Fitting a nanobody to the sulfur relay protein DsrH

A tyrosine ends the chain of DsrH, a sulfur relay protein from Gammaproteobacteria, and marks one side of the site considered here. The site also takes in a glutamate in a loop, a stretch of beta strand, and a helix bearing phenylalanine, valine and cysteine. The binder is a nanobody, a single antibody domain with three recognition loops, CDR1 to CDR3. All structures and binding effects that follow come from calculation rather than experiment.

Target sequence: MTLHTLNRAPSNAALLADCLRACSSGDTLLLIEDGAYCALAGQPIAWPIGVTVCALAADVAARGLDNRLASSIEQVDDAGFVQLCCEHARVISWY

Starting nanobody: EVQLVESGGGVVQPGGSLRLSCVASRIDFSTKIMAWYRQTPGNQRDWLATILNTGRQLYADSVKGRFTVSRDNAKNTVYLQMNSLRPEDTALYYCRDLNDGYWGQGTLVTVSS

This is the structural model for those sequences.
């Protein structure tokens, strides 16, 4: 299973589309840096079926998004990010 | 073959400083998320610090404010600056490529009075 990290806001539609197309069932997508904006409630993003979508808590907090995330998206802390890297067979960075 | 080679370990007194280096070869270093770990005998390797391919730094609470991770993509090198060292920091220190799972062989740091 693959961990995907996405660093860019949803305004970078091509990168987001490429990232979502590369996700397979059982993968995890972690939204980091400006990718945290993809986690906002009301964003018209069709998350792939069977993919766990998370956001890095520090990046959510830094952008003032704490109370504005889609209810389906959980947050992970910095240690949780590193743990996800260790738990997946590989990590692919989208930036 | 991919290699990660740590250096800069040694013996230092409490309160001292050391700078560790990890030189990577045969990976596309600038794209990798790099991390530092340490290990004491009989224990699992503990995560200390991570530097993302973007330069973003993450730290374990135990080392925040004392350790600084950095990278030089031109030299394929990740660094760990360790300040205010304590006897509890005595360990074998490893670098790791988090994208691919490669480990270095480690460099020994001894902090003793």

Residues are numbered consecutively along each chain, without an antibody numbering scheme. At the outset, the nanobody's Trp47, Leu52, Leu58 and Leu98 cover the target's helix from Asp78 to Cys85. In CDR2, Asn53 hydrogen-bonds to the target's Ser93 and rests against Tyr95, Thr54 hydrogen-bonds to Glu33, and Arg56 forms a salt bridge with Asp59. In CDR3, Asn99 bonds to the target's strand at Val91 and Ser93. Each round makes substitutions in the parent sequence, the best nanobody so far, which is replaced only when a variant outranks it.

Round 1 combines Lys32Asp in CDR1 with Asn53Phe in CDR2, and the variant is predicted to bind much worse. Neither residue at position 32 holds a steady contact. Phe53 lies against the target's Ser93 and Tyr95, but its ring cannot make the hydrogen bond that asparagine offered Ser93, which may account for part of the loss.

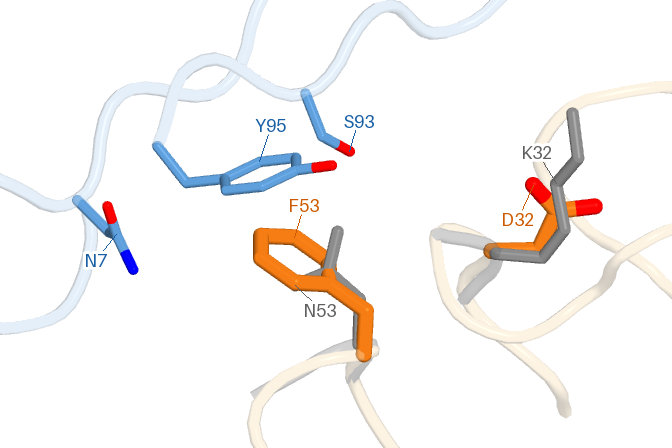
Asn53Phe and Lys32Asp near the target's Asn7, Ser93 and Tyr95, with old side chains gray, new ones orange and target residues blue. Throughout, dashed lines are the polar contacts of just the one model drawn; the description keeps to bonds found in a majority of the models.

Round 2 pairs Thr31Ile with Lys32Asp, and predicted affinity is essentially unchanged. Ile31 loses threonine's faint contacts, while Asp32 now settles against the target's Ser93 and Tyr95, hydrogen-bonding to the tyrosine. The binder's Ile33 reaches the target's Phe81, and Asn53 switches its hydrogen bond from Ser93 to Tyr95. Gains and losses apparently cancel, and the parent sequence stays.

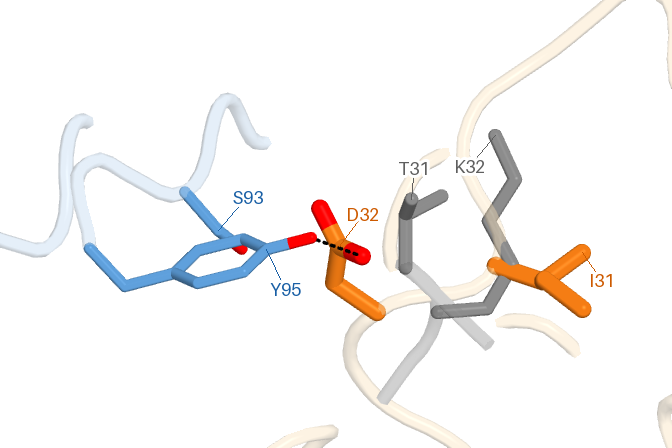
Lys32Asp and Thr31Ile beside the target's Ser93 and Tyr95.

With Thr50Ala, Leu52Arg and Asn99Phe, round 3 comes out behind in the prediction. Position 50 only grazes the target's Val82 either way. Arg52 keeps contact with Phe81 and adds hydrogen bonds to the target's Thr5 and Ser93, whereas Phe99 trades asparagine's hydrogen bonds for packing against Arg90 and Val91. The binder's Asn53 also loses its contacts, and Thr54 its bond to Glu33. Together these losses seem to outweigh the gains.

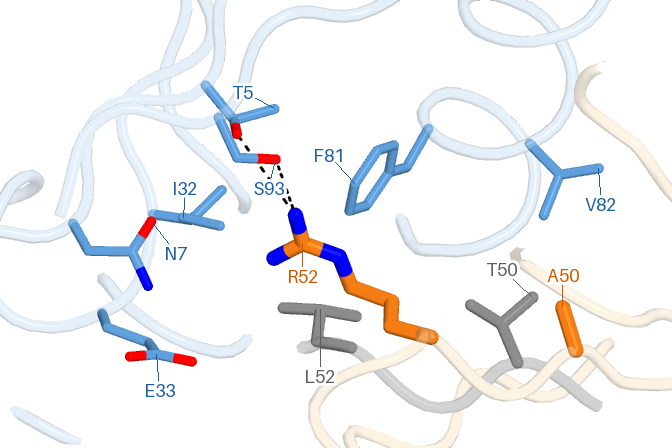
Leu52Arg and Thr50Ala with the target's Thr5, Phe81, Val82 and Ser93.

In round 4, Asn53Val and Leu58Trp are predicted to weaken binding greatly. The variant cannot be placed reliably on the target, so its contacts are unknown. Valine lacks the amide that bonded to the target's Ser93, and tryptophan may be too large for leucine's place against Asp78 and Phe81.

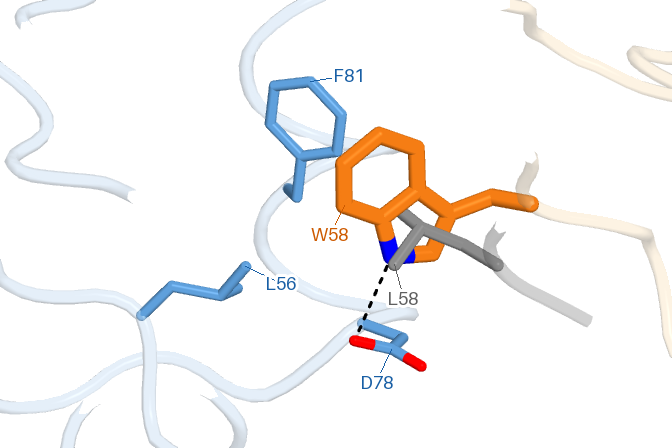
Leu58Trp near the target's Leu56, Asp78 and Phe81.

Round 5 introduces Ser30Met, Asn53Ser and Thr54Tyr, and predicted affinity decreases. Tyr54 preserves the hydrogen bond to the target's Glu33 and extends to Asn7. However, the shorter Ser53 no longer bonds to Ser93 and only brushes Tyr95, while Met30 loses serine's slight touch on that ring. Weaker contact around the tyrosine is a plausible cause.

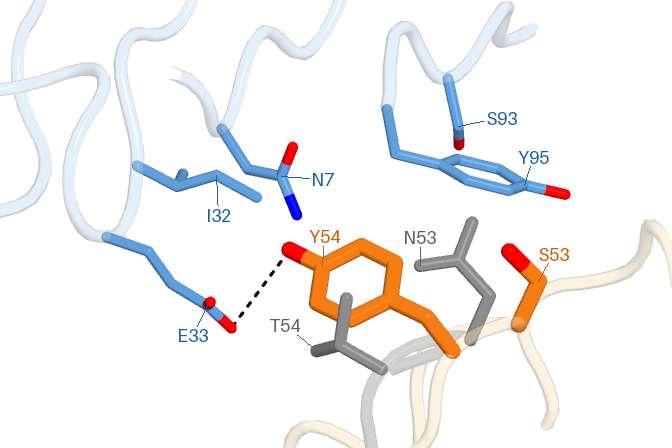
Thr54Tyr and Asn53Ser with the target's Asn7, Glu33, Ser93 and Tyr95.

Asn53Asp and Arg56Ser, in round 6, leave the nanobody far behind in the prediction, with no dependable binding orientation. Serine cannot replace arginine's salt bridge to the target's Asp59. The pair also makes CDR2 more negative as it faces Glu33 and Asp59, so repulsion may contribute.

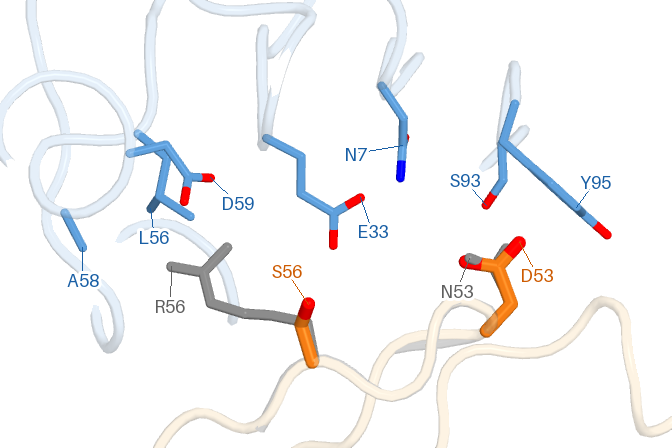
Arg56Ser and Asn53Asp, overlaid on the parent's pose, near the target's Glu33, Asp59, Ser93 and Tyr95.

Round 7 tries Ile33Ser, Asn53Trp and Leu58Lys, which together are predicted to bind much worse. No convincing complex emerges. Lysine puts a charge where leucine covered the target's Phe81, serine removes nonpolar surface near the same ring, and tryptophan adds bulk by Tyr95. Any of these could be responsible.

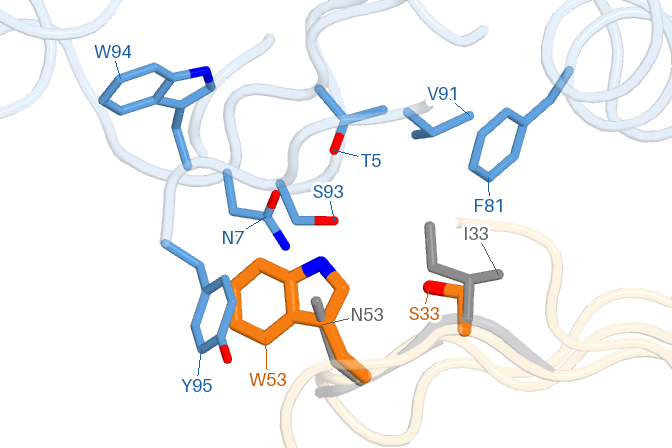
Asn53Trp and Ile33Ser, superimposed on the parent's pose, with the target's Phe81, Val91, Ser93 and Tyr95.

For Thr54Ser with Leu58Phe in round 8, predicted affinity decreases. Ser54 still hydrogen-bonds to the target's Glu33 but no longer packs against it. Phe58 retains leucine's contacts and adds the target's Leu56, yet the binder's Asn53 lets go of Ser93 and Tyr95. Extra contact at one end of a loop may come at the other end's expense.

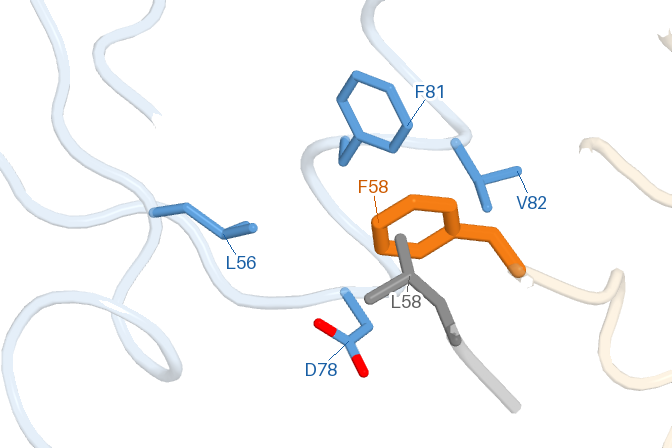
Leu58Phe among the target's Leu56, Asp78, Phe81 and Val82.

Round 9 makes Leu52Gly and Leu98Ile, and the variant is predicted to bind far worse. Its position on the target is uncertain. Glycine removes the side chain that lay on the target's Phe81, and isoleucine, which branches close to the backbone, may fit Cys85 less well than leucine.

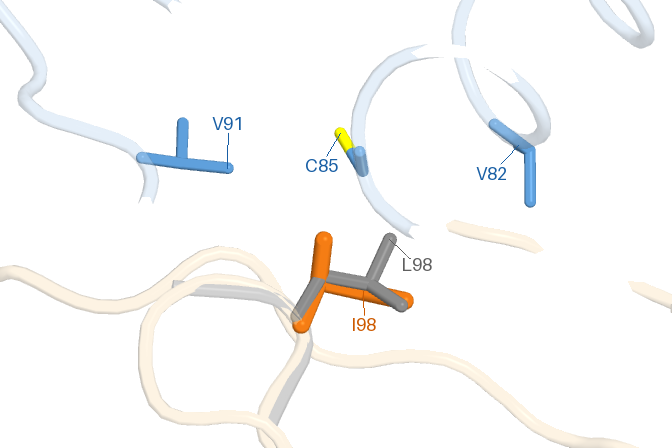
Leu98Ile, laid over the parent's pose, by the target's Val82, Cys85 and Val91.

Round 10 brings Thr54Asn and Leu98Met, and the variant is predicted to bind better. Asn54 maintains the hydrogen bond to the target's Glu33, and the flexible, nonpolar Met98 takes over leucine's contact with Cys85. Both suit their partners chemically, but the contacts do not explain the gain, and the binder's Asn53 even loses its bond to Ser93. This variant becomes the parent sequence.

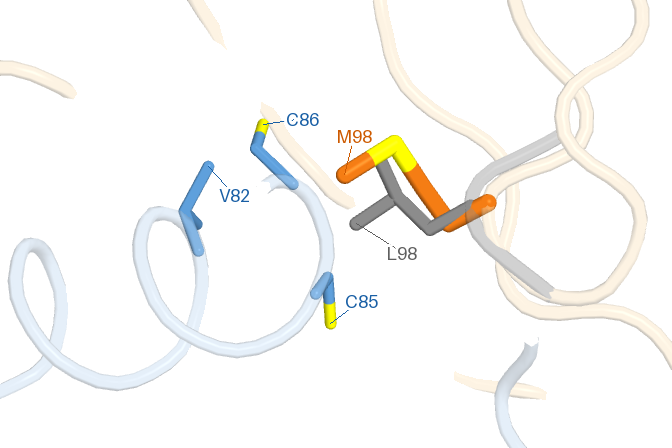
Leu98Met beside the target's Val82, Cys85 and Cys86.

In round 11, Thr31Ala and Asn54Leu are predicted to weaken binding. Ala31 is as peripheral as threonine was. Leu54 cannot hydrogen-bond to the target's Glu33 and merely skims Asn7, and a salt bridge that the parent's Arg56 makes with Glu33 also disappears. The glutamate's carboxylate probably needs these polar partners.

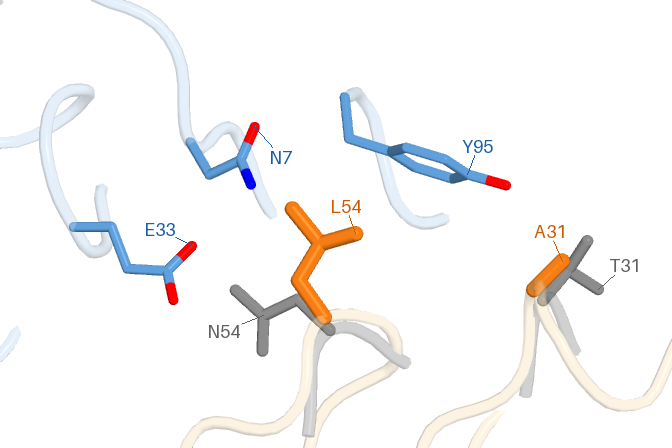
Asn54Leu and Thr31Ala with the target's Asn7, Glu33 and Tyr95.

Round 12 combines Asn53His, Met98Leu and Asn99Thr, and comes out ahead in the prediction. His53 lies against the target's Tyr95, offering a ring that is both compact and polar. The restored Leu98 touches Val82 as well as Cys85, and the binder's Trp47 gains contact with Asp78. Thr99 gives up asparagine's hydrogen bonds to the strand, so improved packing may be compensating. All three substitutions pass into the parent sequence, alongside Asn54.

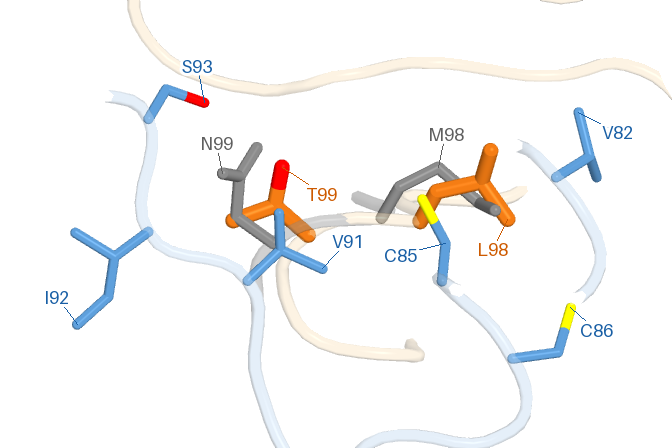
Met98Leu and Asn99Thr near the target's Val82, Cys85, Val91 and Ser93.

With Leu98Phe and Thr99Asn in round 13, predicted affinity decreases. Asn99 recovers its hydrogen bonds to the target's Val91 and Ser93, and Phe98 meets the same residues as leucine. However, the binder's Trp47 loses contact with the target's Asp78 and Ala79. One reading is that the larger ring shifts the nanobody on the helix.

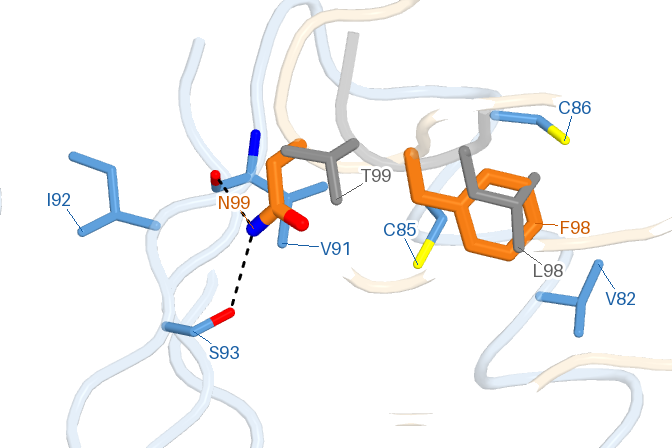
Leu98Phe and Thr99Asn with the target's Val82, Cys85, Val91 and Ser93.

Thr31Val, Leu52Trp and Leu98Trp, in round 14, are predicted to weaken binding severely. The modelling finds no trustworthy arrangement. Thr31 was only marginally involved, but the leucines sat on the target's Phe81, Val82 and Cys85, where bulky indole rings may not fit.

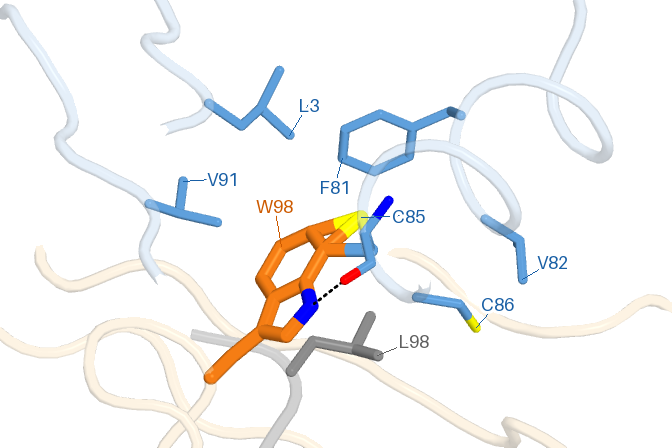
Leu98Trp near the target's Phe81, Val82, Cys85 and Val91.

Round 15 substitutes Leu58Gly and Leu98Pro, and falls far behind in the prediction, without a well-defined complex. Glycine strips away the side chain covering the target's Asp78 and Phe81. Proline has less reach toward Val82 and Cys85 and may also distort CDR3.

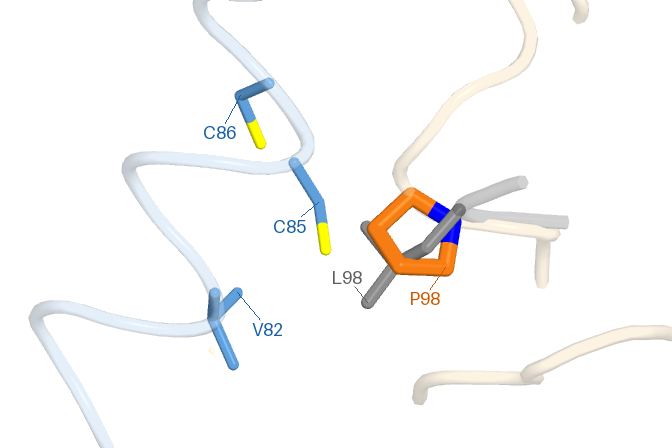
Leu98Pro, placed on the parent's pose, by the target's Val82, Cys85 and Cys86.

In round 16, His53Arg with Asn54Ser is predicted to bind much worse. Arg53 still rests on the target's Tyr95 and Ser54 still bonds to Glu33, although the binder's Arg56 loses its salt bridge to that glutamate. The contacts only partly explain so large a drop.

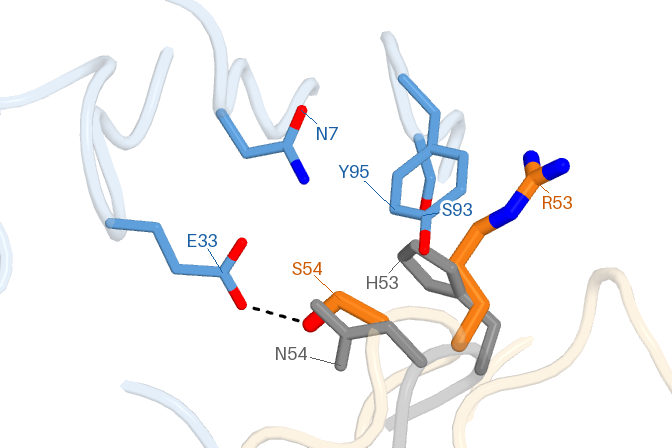
His53Arg and Asn54Ser with the target's Asn7, Glu33, Ser93 and Tyr95.

Round 17 introduces His53Trp, Arg96Val and Leu98Lys, and predicted affinity decreases sharply. The binding orientation is unresolved. Arg96 had only glancing contact with the target's Cys86, but lysine brings a charge to the nonpolar Val82 and Cys85, and tryptophan may crowd Tyr95.

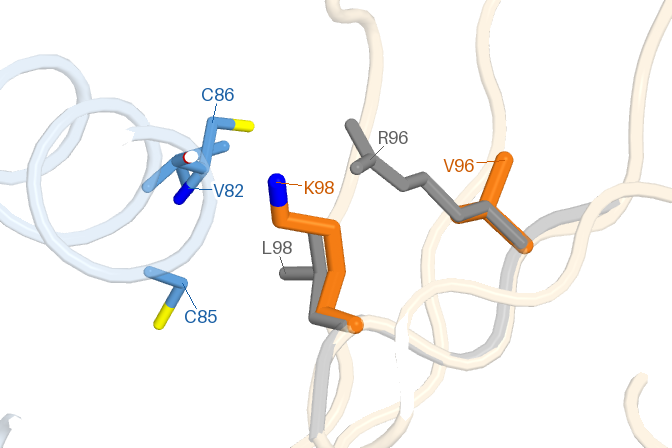
Leu98Lys and Arg96Val, overlaid on the parent's pose, near the target's Val82, Cys85 and Cys86.

Round 18 joins Lys32Asp to Thr99Asn, a pair predicted to strengthen binding. Where lysine had no steady partner, Asp32 nestles against the target's Ser93 and Tyr95 and hydrogen-bonds to the tyrosine. Asn99 again bonds to the backbone of Val91, and the binder's Ile33 meets Phe81, although Leu98 loses Val82. Both substitutions appeared earlier in variants that made no headway, which suggests that their value depends on the surrounding residues. Both enter the parent sequence.

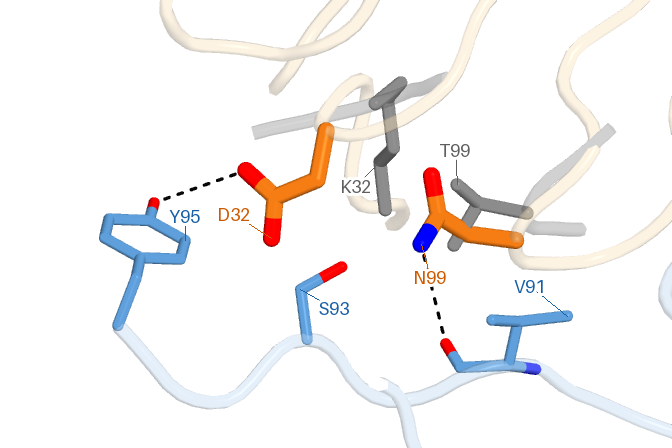
Thr99Asn and Lys32Asp with the target's Val91, Ser93 and Tyr95.

Round 19 makes Ile33Thr, Leu52Tyr and Asn54Gly, and the variant is predicted to bind far worse. It yields no reliable model of the complex. Threonine and tyrosine bring hydroxyl groups to the nonpolar contact with the target's Phe81, and glycine removes the side chain at Glu33. Each could plausibly contribute.

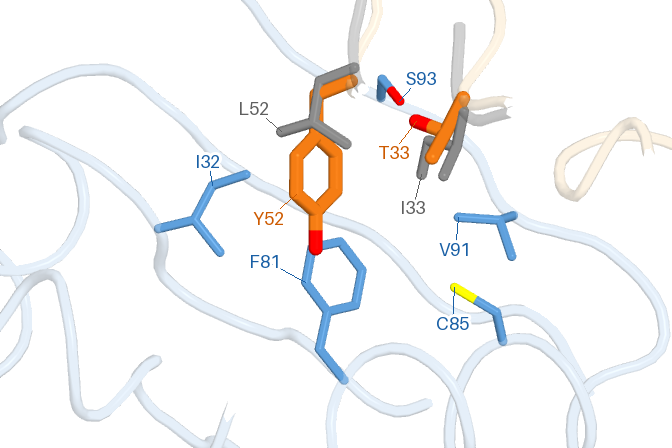
Leu52Tyr and Ile33Thr, superimposed on the parent's pose, near the target's Phe81, Val91 and Ser93.

The best design is therefore the round 18 variant, which differs from the start by Lys32Asp, Asn53His and Thr54Asn. It is predicted to bind far better than the starting nanobody, and its interface is modelled with confidence.

Final nanobody: EVQLVESGGGVVQPGGSLRLSCVASRIDFSTDIMAWYRQTPGNQRDWLATILHNGRQLYADSVKGRFTVSRDNAKNTVYLQMNSLRPEDTALYYCRDLNDGYWGQGTLVTVSS

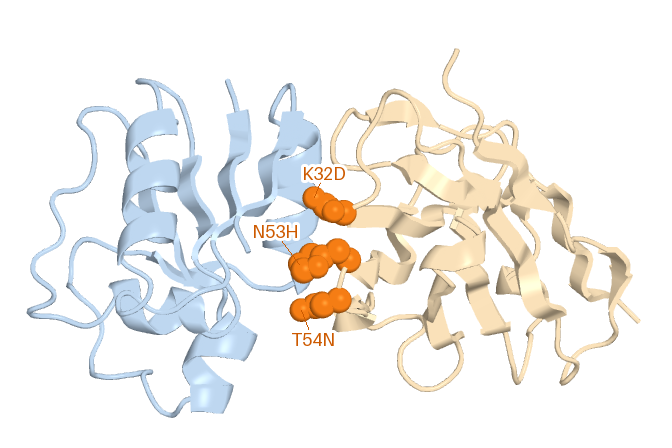
The whole final complex, with the target pale blue, the binder pale orange and side chains that differ from the start as orange spheres.

On the target's helix, the predictions favor nonpolar cover of moderate size. The binder's Ile33, Leu52 and Leu58 surround the target's Phe81, leucine or methionine at position 98 meets Cys85, and the framework's Trp47 spans Asp78, Ala79 and Val82. Variants with aromatic rings, charges or glycine in place of these leucines all fare worse, as do those with proline or isoleucine at position 98.

Elsewhere the predictions favor polar partners: the binder's Asp32 and His53 at the target's Tyr95, Asn54 at Glu33, Arg56 bridging Glu33 and Asp59, and Asn99 bonding to the backbone of Val91, although one improved variant does without those backbone bonds. They argue against large side chains at position 53, a nonpolar residue at 54, and removal of the positive charge at 56. Because every round changes several residues together, these preferences are inferred from combinations, and no single substitution can claim the credit or the blame.